The binder covers a patch of RelE, an archaeal addiction module toxin, where a β-strand runs beside a helical surface. The patch offers backbone hydrogen bonds, nonpolar side chains and several charged groups.

Target sequence: MVGWRVEFSSEAVRDLQFLETEAAKRIVKKLESITPYPQRHLSKIVGADDYKLRIGDYRVIIILVHGSKTIFVERVGHRKNVYKSLR

Starting nanobody (VHH) sequence: EVQLVESGGGVVQPGRSLRLSCAASGFDFFLNSMHWVRQAPGKGLEWIGNIGMADSQWYNPSLKSLVTISRDDSTNTLYLQMNSLRAEDTAIYYCARGREGSSGSTTFGLFDYWGKGTLVTVSS

Predicted structure:
């Protein structure tokens, strides 16, 4: 079976633009690496339908769209800040 | 200044393969969705496909078996591999940048910068 596709919200793209280039590249590379089996790398966020991916001090907030096999990236940010932007 | 420069076009025999390149500068290439579009003589624009962040790819269903798009973020270069070329593949081939925030889109109206194109002629 072909792996999952990654898509980014406009907010997530802007989040990545605010990061240092090296951090943004690490995050994008990690997202690419998990596409064969995304759920194995994700933790469910308590009280929400969203998942998180940890990359060092950074977190990626994800919705899995099973019908189209899409990893939809909602937000990217430092662990101290990323949850403030979810609502 | 955003620049997109296509290369690799030329005259090629039917049945052969050809790889086109698009050199990008003036923006953060790795953050952008990049597209290939072509225009045959006397015809409208035909979207070929795109490649976004994390190697996310979409293709025109009618061309999917004939083309492969790739990117090299270390050299800011977009590639189009075309196989089993036919006379109907004769066209000017353009690379284009997707509008900011558009990822995985197949809609032509979502391009904000275009190259000048490279001509591919498939002829005996």
């Amino acid at each position: 079976m072909v792996g999952w596709r990654v898509e980014f919200s406009s907010e997530a793209v802007r989040d990545l633009q605010f990061l240092e280039t090296e951090a943004a590249k690490r995050i994008v590379k990690k997202l690419e690496s998990i596409t064969p089996y995304p759920q194995r790398h994700l933790s469910k966020i308590v009280g929400a339908d969203d998942y998180k991916l940890r990359i060092g001090d950074y977190r990626v907030i994800i919705i899995l769209v099973h019908g189209s096999k899409t990893i939809f990236v909602e937000r990217v940010g430092h662990r101290k800040n990323v949850y403030k932007s979810l609502r | 200044e955003v620049q997109l420069v296509e290369s690799g076009g030329g005259v090629v025999q039917p049945g052969r393969s050809l790889r086109l390149s698009c050199a990008a500068s003036g923006f953060d290439f790795f953050l952008n969705s990049m597209h290939w579009v072509r225009q045959a003589p006397g015809k409208g624009l035909e979207w070929i496909g795109n490649i976004g962040m994390a190697d996310s790819q979409w293709y025109n269903p009618s061309l999917k078996s004939l083309v492969t798009i790739s990117r090299d973020d270390s050299t800011n270069t977009l590639y189009l591999q075309m196989n089993s070329l036919r006379a109907e593949d004769t066209a000017i081939y353009y690379c284009a940048r997707g509008r900011e925030g558009s990822s995985g889109s197949t809609t032509f109206g979502l391009f904000d910068y275009w190259g000048k194109g490279t001509l591919v002629t498939v002829s005996s």

Every structure here is computed, and every binding outcome is inferred from those models, with nothing measured. Numbering is sequential along each chain and follows no antibody scheme.

At the start, the binder's CDR1 loop rests on the helical surface, while CDR2 spans the helices and the strand. Each mutant is compared with the reference, the best design so far, which is initially the starting nanobody.

## Mutant 1

Does aspartate in place of Leu31 make this nanobody a better binder?

Prediction: No, a worse one. In CDR1, Leu31 lies against the target's Leu16 and Gln17, and the mutant has no reliably modelled position on the target. A short, charged side chain is probably a poor partner for the target's leucine.

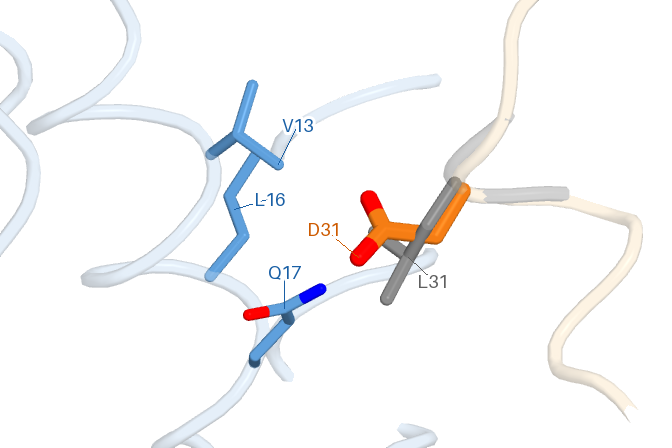
Aspartate (orange) in place of Leu31 (gray), overlaid on the reference pose, with the target's Val13, Leu16 and Gln17 in blue. The close-ups each come from a single predicted structure, whose polar contacts are dashed; only those that persist from model to model count as bonds in the text.

## Mutant 2

Can the mutant with histidine in place of Ala54 out-bind the reference?

Prediction: No, it falls short. Ala54 in CDR2 fits against the target's Val6 and Glu32. With histidine the docking becomes uncertain, perhaps because a ring needs more room than a methyl group.

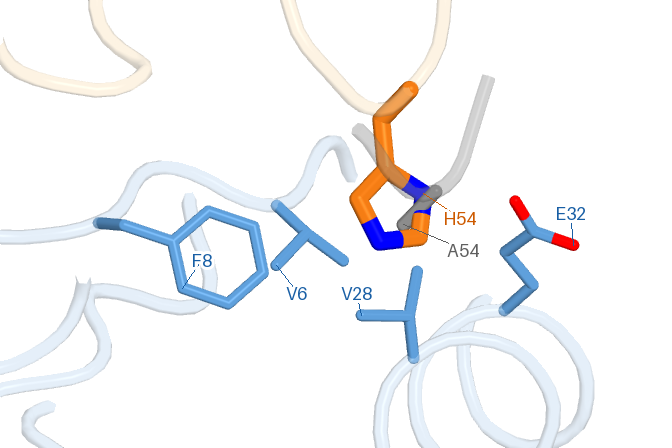
Histidine in place of Ala54, with the target's Val6, Phe8, Val28 and Glu32.

## Mutant 3

With arginine in place of Glu100, how well does the nanobody bind?

Prediction: Probably less well than before. Glu100 in CDR3 has no consistent partner on the target, and the mutant cannot be placed with confidence. The contacts do not explain why reversing this charge hurts.

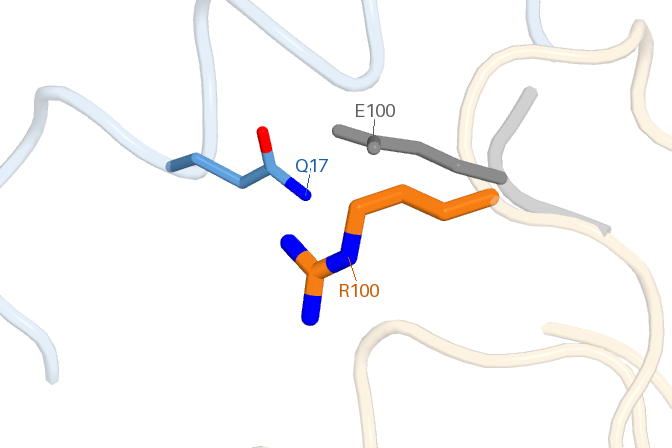
Arginine in place of Glu100, with the target's Gln17.

## Mutant 4

Would lysine in place of Ala54 help or hurt the interaction with the target?

Prediction: It would hurt. The binder's alanine touches Val6 and Glu32 of the target, so lysine might seem able to form a salt bridge with that glutamate. No dependable complex emerges, which suggests that fit matters more here than opposite charge.

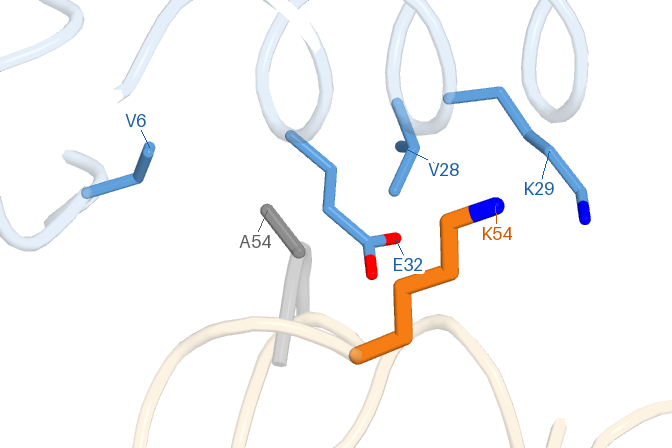
Lysine in place of Ala54, overlaid on the reference pose, with the target's Val6, Val28, Lys29 and Glu32.

## Mutant 5

Does glutamine in place of Leu31 reduce the binder's affinity for the target?

Prediction: Yes, it reduces it. Leucine's packing against the target's Leu16 and Gln17 gives way to an uncertain arrangement. Glutamine is neutral and roughly the size of leucine, so polarity alone may be enough to spoil this contact.

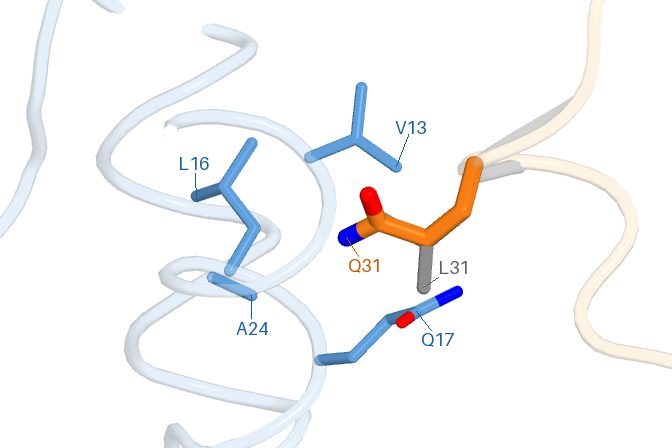
Glutamine in place of Leu31, overlaid on the reference pose, with the target's Val13, Leu16, Gln17 and Ala24.

## Mutant 6

Does tyrosine in place of Ser56 make the nanobody a better binder?

Prediction: No, a worse one. Ser56 in CDR2 hydrogen-bonds to the backbone of the target's Val6, whereas the mutant finds no convincing fit. Tyrosine also has a hydroxyl, but its ring probably holds it too far out to make the same bond.

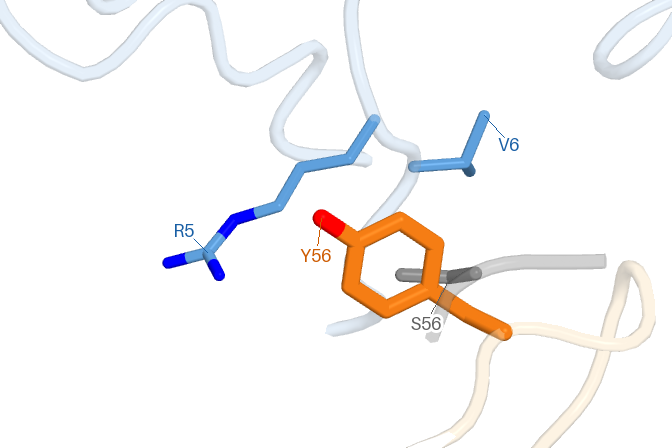
Tyrosine in place of Ser56, with the target's Arg5 and Val6.

## Mutant 7

Can a nanobody with tryptophan in place of Met53 out-bind the reference?

Prediction: No, it falls short. Met53 in CDR2 nestles among the target's Phe8, Leu16 and Val28, and the mutant's placement is unclear. This nonpolar cluster may accept a flexible chain more readily than a broad, rigid ring system.

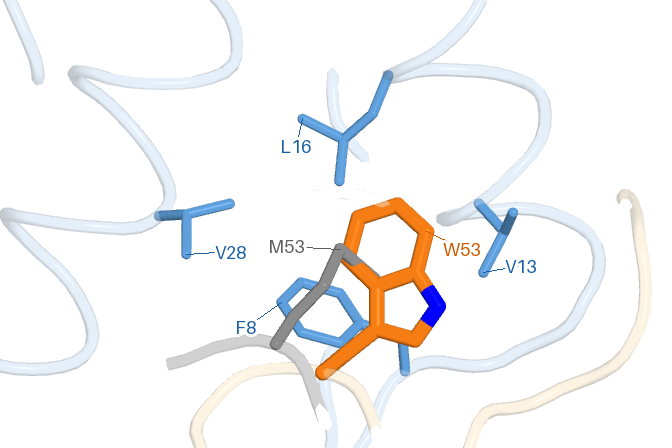
Tryptophan in place of Met53, with the target's Phe8, Val13, Leu16 and Val28.

## Mutant 8

With leucine in place of Glu100, how well does the nanobody bind?

Prediction: Probably better than before. Where glutamate has no lasting contact, leucine meets the target's Val13, a nonpolar pairing that may help seat CDR3. The binder's Ser102 also gains a hydrogen bond to the target's Val6 backbone, and its Ala54 reaches the target's Phe8. In exchange, the binder's Leu31 and Met53 lose touch with the target's Gln17 and Val28, respectively. This mutant becomes the reference.

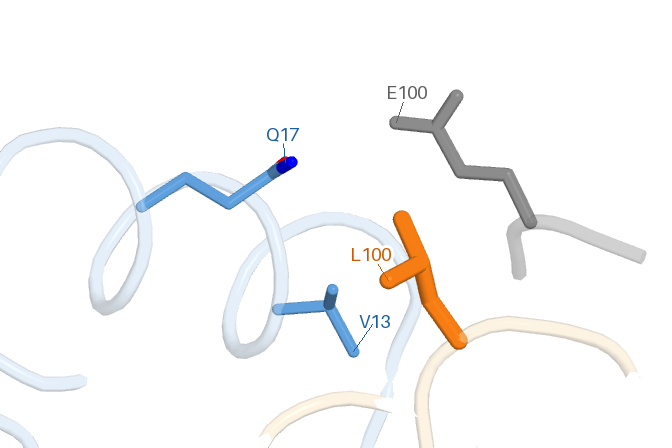
Leucine in place of Glu100, with the earlier binder overlaid on the new pose beside the target's Val13 and Gln17.

## Mutant 9

Would glutamate in place of Ser56 help or hurt the interaction?

Prediction: It would hurt badly. In the reference, Ser56 touches the target's Arg5 and bonds to its Val6 backbone, but the mutant has no trustworthy docking. Glutamate is longer and lacks serine's hydrogen-bond donor, which probably outweighs any attraction to the arginine.

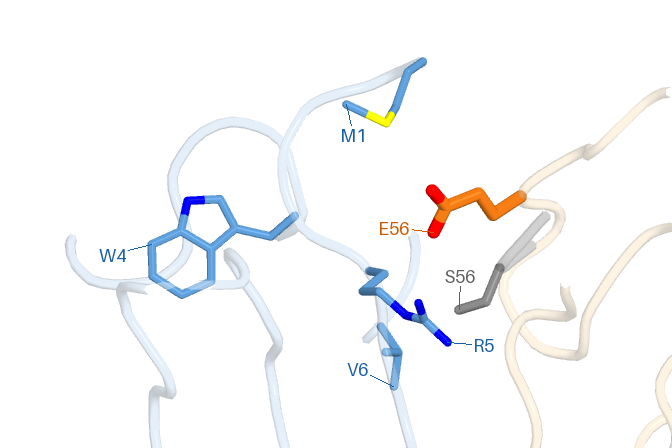
Glutamate in place of Ser56, with the target's Met1, Trp4, Arg5 and Val6.

## Mutant 10

Does valine in place of Phe30 reduce the binder's affinity?

Prediction: Yes, sharply. Phe30 in CDR1 spreads across the target's helical residues Thr21, Ala24, Lys25 and Val28. With valine the complex is poorly defined, likely because this side chain, though nonpolar, is too small to cover that surface.

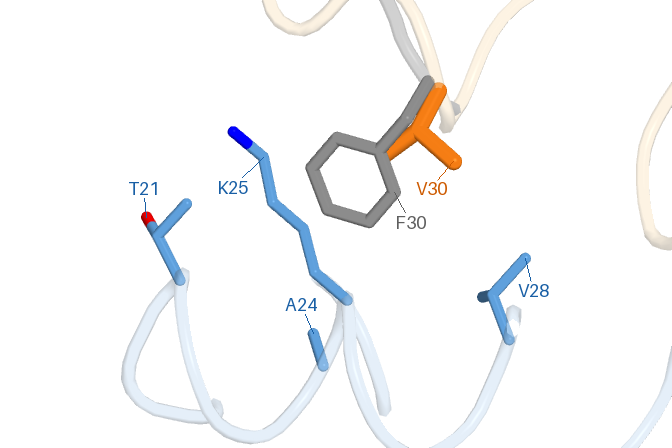
Valine in place of Phe30, overlaid on the reference pose, with the target's Thr21, Ala24, Lys25 and Val28.

## Mutant 11

Does threonine in place of Ser102 make the nanobody a better binder?

Prediction: No, a worse one. Ser102 in CDR3 bonds to the target's Val6 backbone and rests against its Phe8. Threonine keeps the hydroxyl, yet the binding arrangement becomes doubtful. Its extra methyl may crowd the approach to the strand.

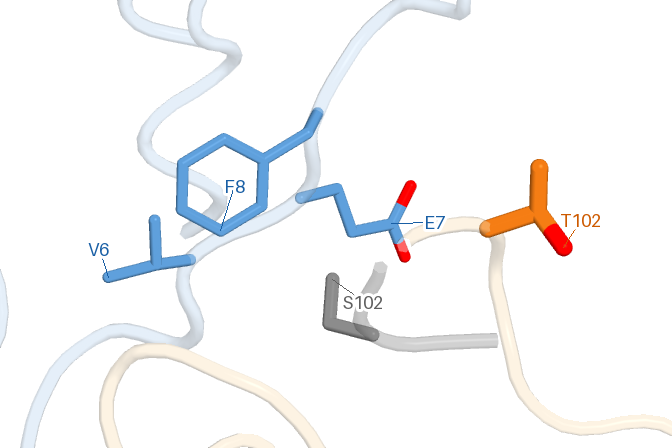
Threonine in place of Ser102, overlaid on the reference pose, with the target's Val6, Glu7 and Phe8.

## Mutant 12

Can the mutant with lysine in place of Leu100 out-bind the reference?

Prediction: No, it falls far short. The binder's leucine contacts the target's Val13, while the lysine mutant cannot be positioned reliably. Glutamate, arginine and lysine all trail leucine, suggesting that charge of either sign suits this spot poorly.

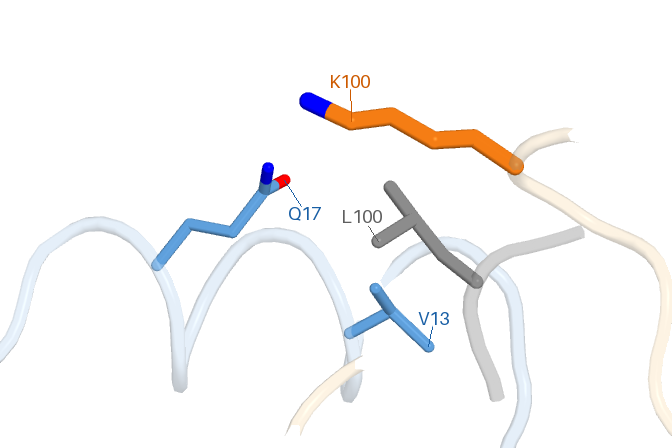
Lysine in place of Leu100, overlaid on the reference pose, with the target's Val13 and Gln17.

## Mutant 13

With arginine in place of Ala54, how well does the nanobody bind?

Prediction: Probably much less well than before. Ala54 now sits among the target's Val6, Phe8 and Glu32, and arginine yields no credible fit. As with histidine and lysine, the likely problem is bulk in a tight space.

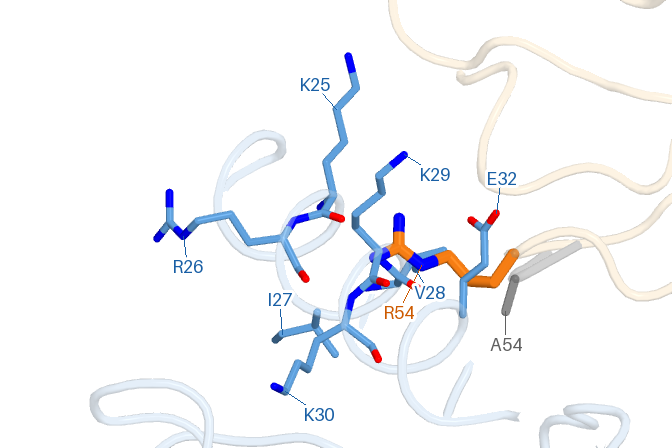
Arginine in place of Ala54, overlaid on the reference pose, with target residues including Lys25, Val28, Lys29 and Glu32.

## Mutant 14

Would leucine in place of Ser56 help or hurt the interaction?

Prediction: It would hurt a great deal. Serine lies against the target's Arg5 and hydrogen-bonds to its Val6 backbone. Leucine's side chain cannot make that bond, and the docking is left unresolved. Together with tyrosine and glutamate, this points to a need for a small hydrogen-bond donor.

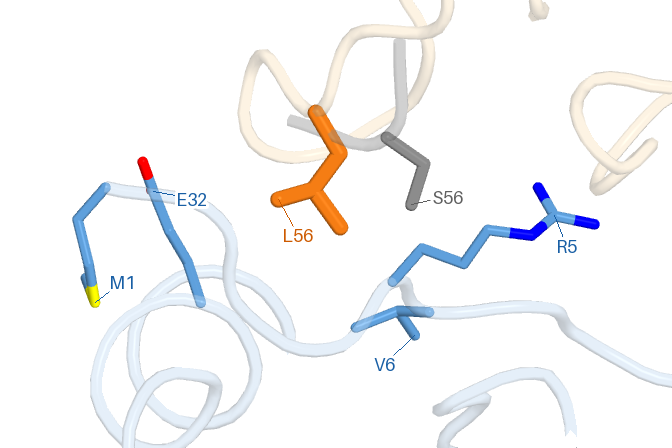
Leucine in place of Ser56, with the target's Met1, Arg5, Val6 and Glu32.

## Mutant 15

Does asparagine in place of Asp55 reduce the binder's affinity?

Prediction: No, it raises it. Asp55 in CDR2 presses against the target's Glu32, bringing two negative charges together. Asparagine keeps the contact and nearly the same shape without the charge, which probably relieves the repulsion. This mutant, carrying Leu100 and Asn55, becomes the reference.

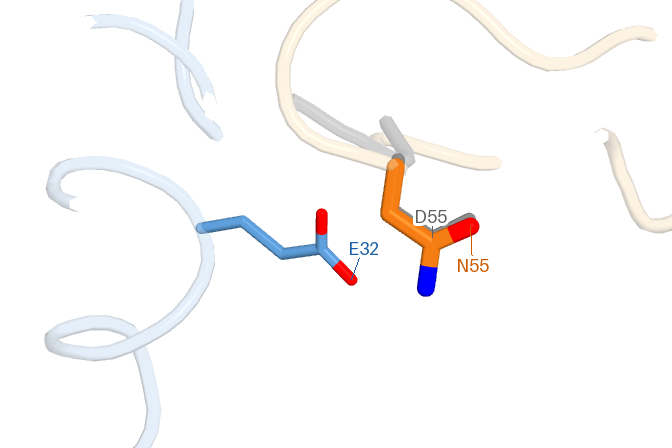
Asparagine in place of Asp55, with the target's Glu32.

## Mutant 16

With Asn55 now in the nanobody, does lysine in place of Leu100 make it a better binder?

Prediction: No, a much worse one. Leucine still meets the target's Val13, and lysine again leaves the complex uncertain. Removing a negative charge from CDR2 does not appear to make a positive one more welcome at this CDR3 position.

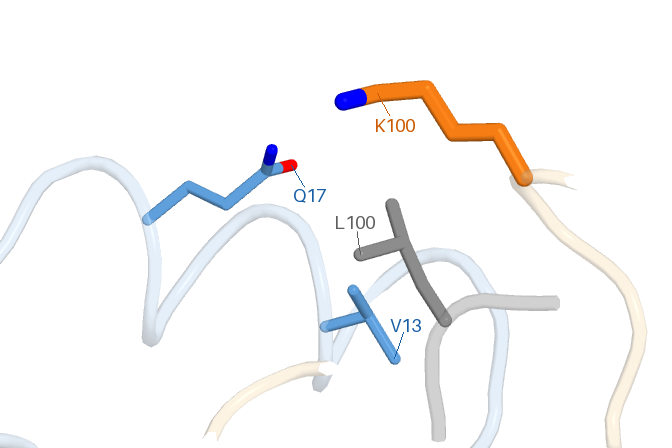
Lysine in place of Leu100, overlaid on the pose of the Asn55 reference, with the target's Val13 and Gln17.

## Mutant 17

Can a nanobody with arginine in place of Leu31 out-bind the reference?

Prediction: No, it falls far behind. The binder's Leu31 only grazes the target's Leu16 and Gln17 in this reference, yet no clear binding mode survives the mutation. So light a contact hardly explains the size of the loss, though aspartate and glutamine likewise suggest a preference for a nonpolar side chain.

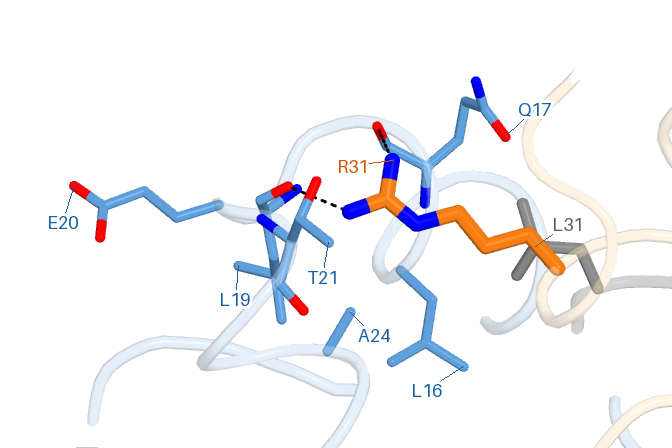
Arginine in place of Leu31, with target residues including Leu16, Gln17, Glu20 and Ala24.

## Mutant 18

With aspartate in place of Thr107, how well does the nanobody bind?

Prediction: Probably far better than before. Neither side chain at this CDR3 position makes a persistent target contact, but the interface shifts elsewhere. The binder's Leu31 settles against the target's Leu16 and Gln17, and its Asn55 gains a hydrogen bond to the target's Glu32. Meanwhile, the binder's Met53 and Leu100 part from the target's Leu16 and Val13, respectively, and its Ser102 loses the bond to the target's Val6.

The effect may be indirect, perhaps through the shape of CDR3, but the contacts do not establish a cause. The mutation is kept.

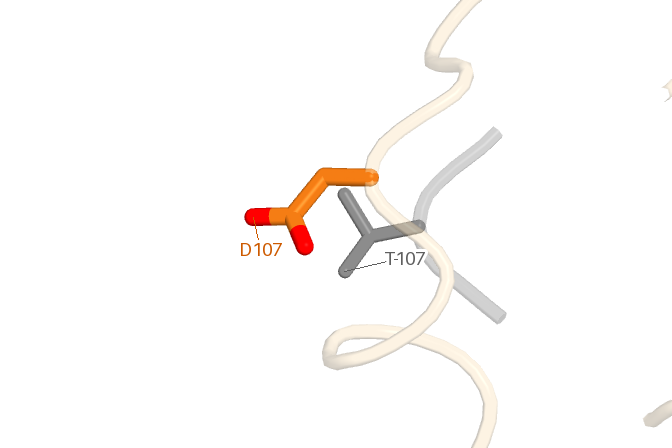
Aspartate in place of Thr107, with no target residue near enough to be drawn.

## What the target favors

The best design overall is mutant 18, which combines asparagine in place of Asp55, leucine in place of Glu100 and aspartate in place of Thr107. It is predicted to bind far better than the starting nanobody, and its interface is modelled with confidence.

Final sequence: EVQLVESGGGVVQPGRSLRLSCAASGFDFFLNSMHWVRQAPGKGLEWIGNIGMANSQWYNPSLKSLVTISRDDSTNTLYLQMNSLRAEDTAIYYCARGRLGSSGSTDFGLFDYWGKGTLVTVSS

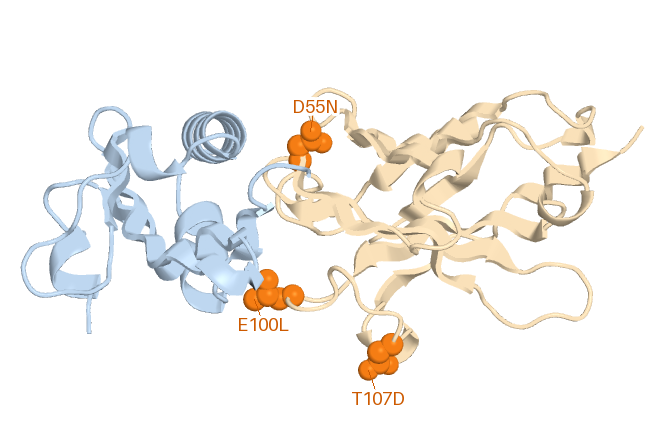
The whole final complex, with the target pale blue, the binder pale orange and the side chains that differ from the start as orange spheres.

Against the helices and the adjoining nonpolar surface, the predictions favor hydrophobic side chains of suitable shape. The binder's Phe30 lays a broad ring over the target's Thr21, Ala24, Lys25 and Val28, its Leu31 covers the target's Leu16 and Gln17, and its flexible Met53 reaches the target's Phe8. Leucine is also preferred at binder position 100, although its final partner is the target's Ser10 instead of Val13.

Near the strand, they favor small side chains: alanine at binder position 54, and serine at 56 to hydrogen-bond with the target's Val6 backbone. Serine also beats threonine at 102, in a comparison made while its own bond to that backbone is present. The binder's Gln57 adds a backbone hydrogen bond to the target's Arg5, and its Trp58 lies on the target's Arg5 and Glu7, though neither position is varied.

Beside the target's Glu32, a neutral amide at binder position 55 is favored over an acid, while aspartate is favored at 107 without any steady contact. The changes to avoid, by these predictions, are added bulk at binder positions 54 and 56, tryptophan at 53, a small side chain at 30, polar or charged groups at 31, and charge at 100.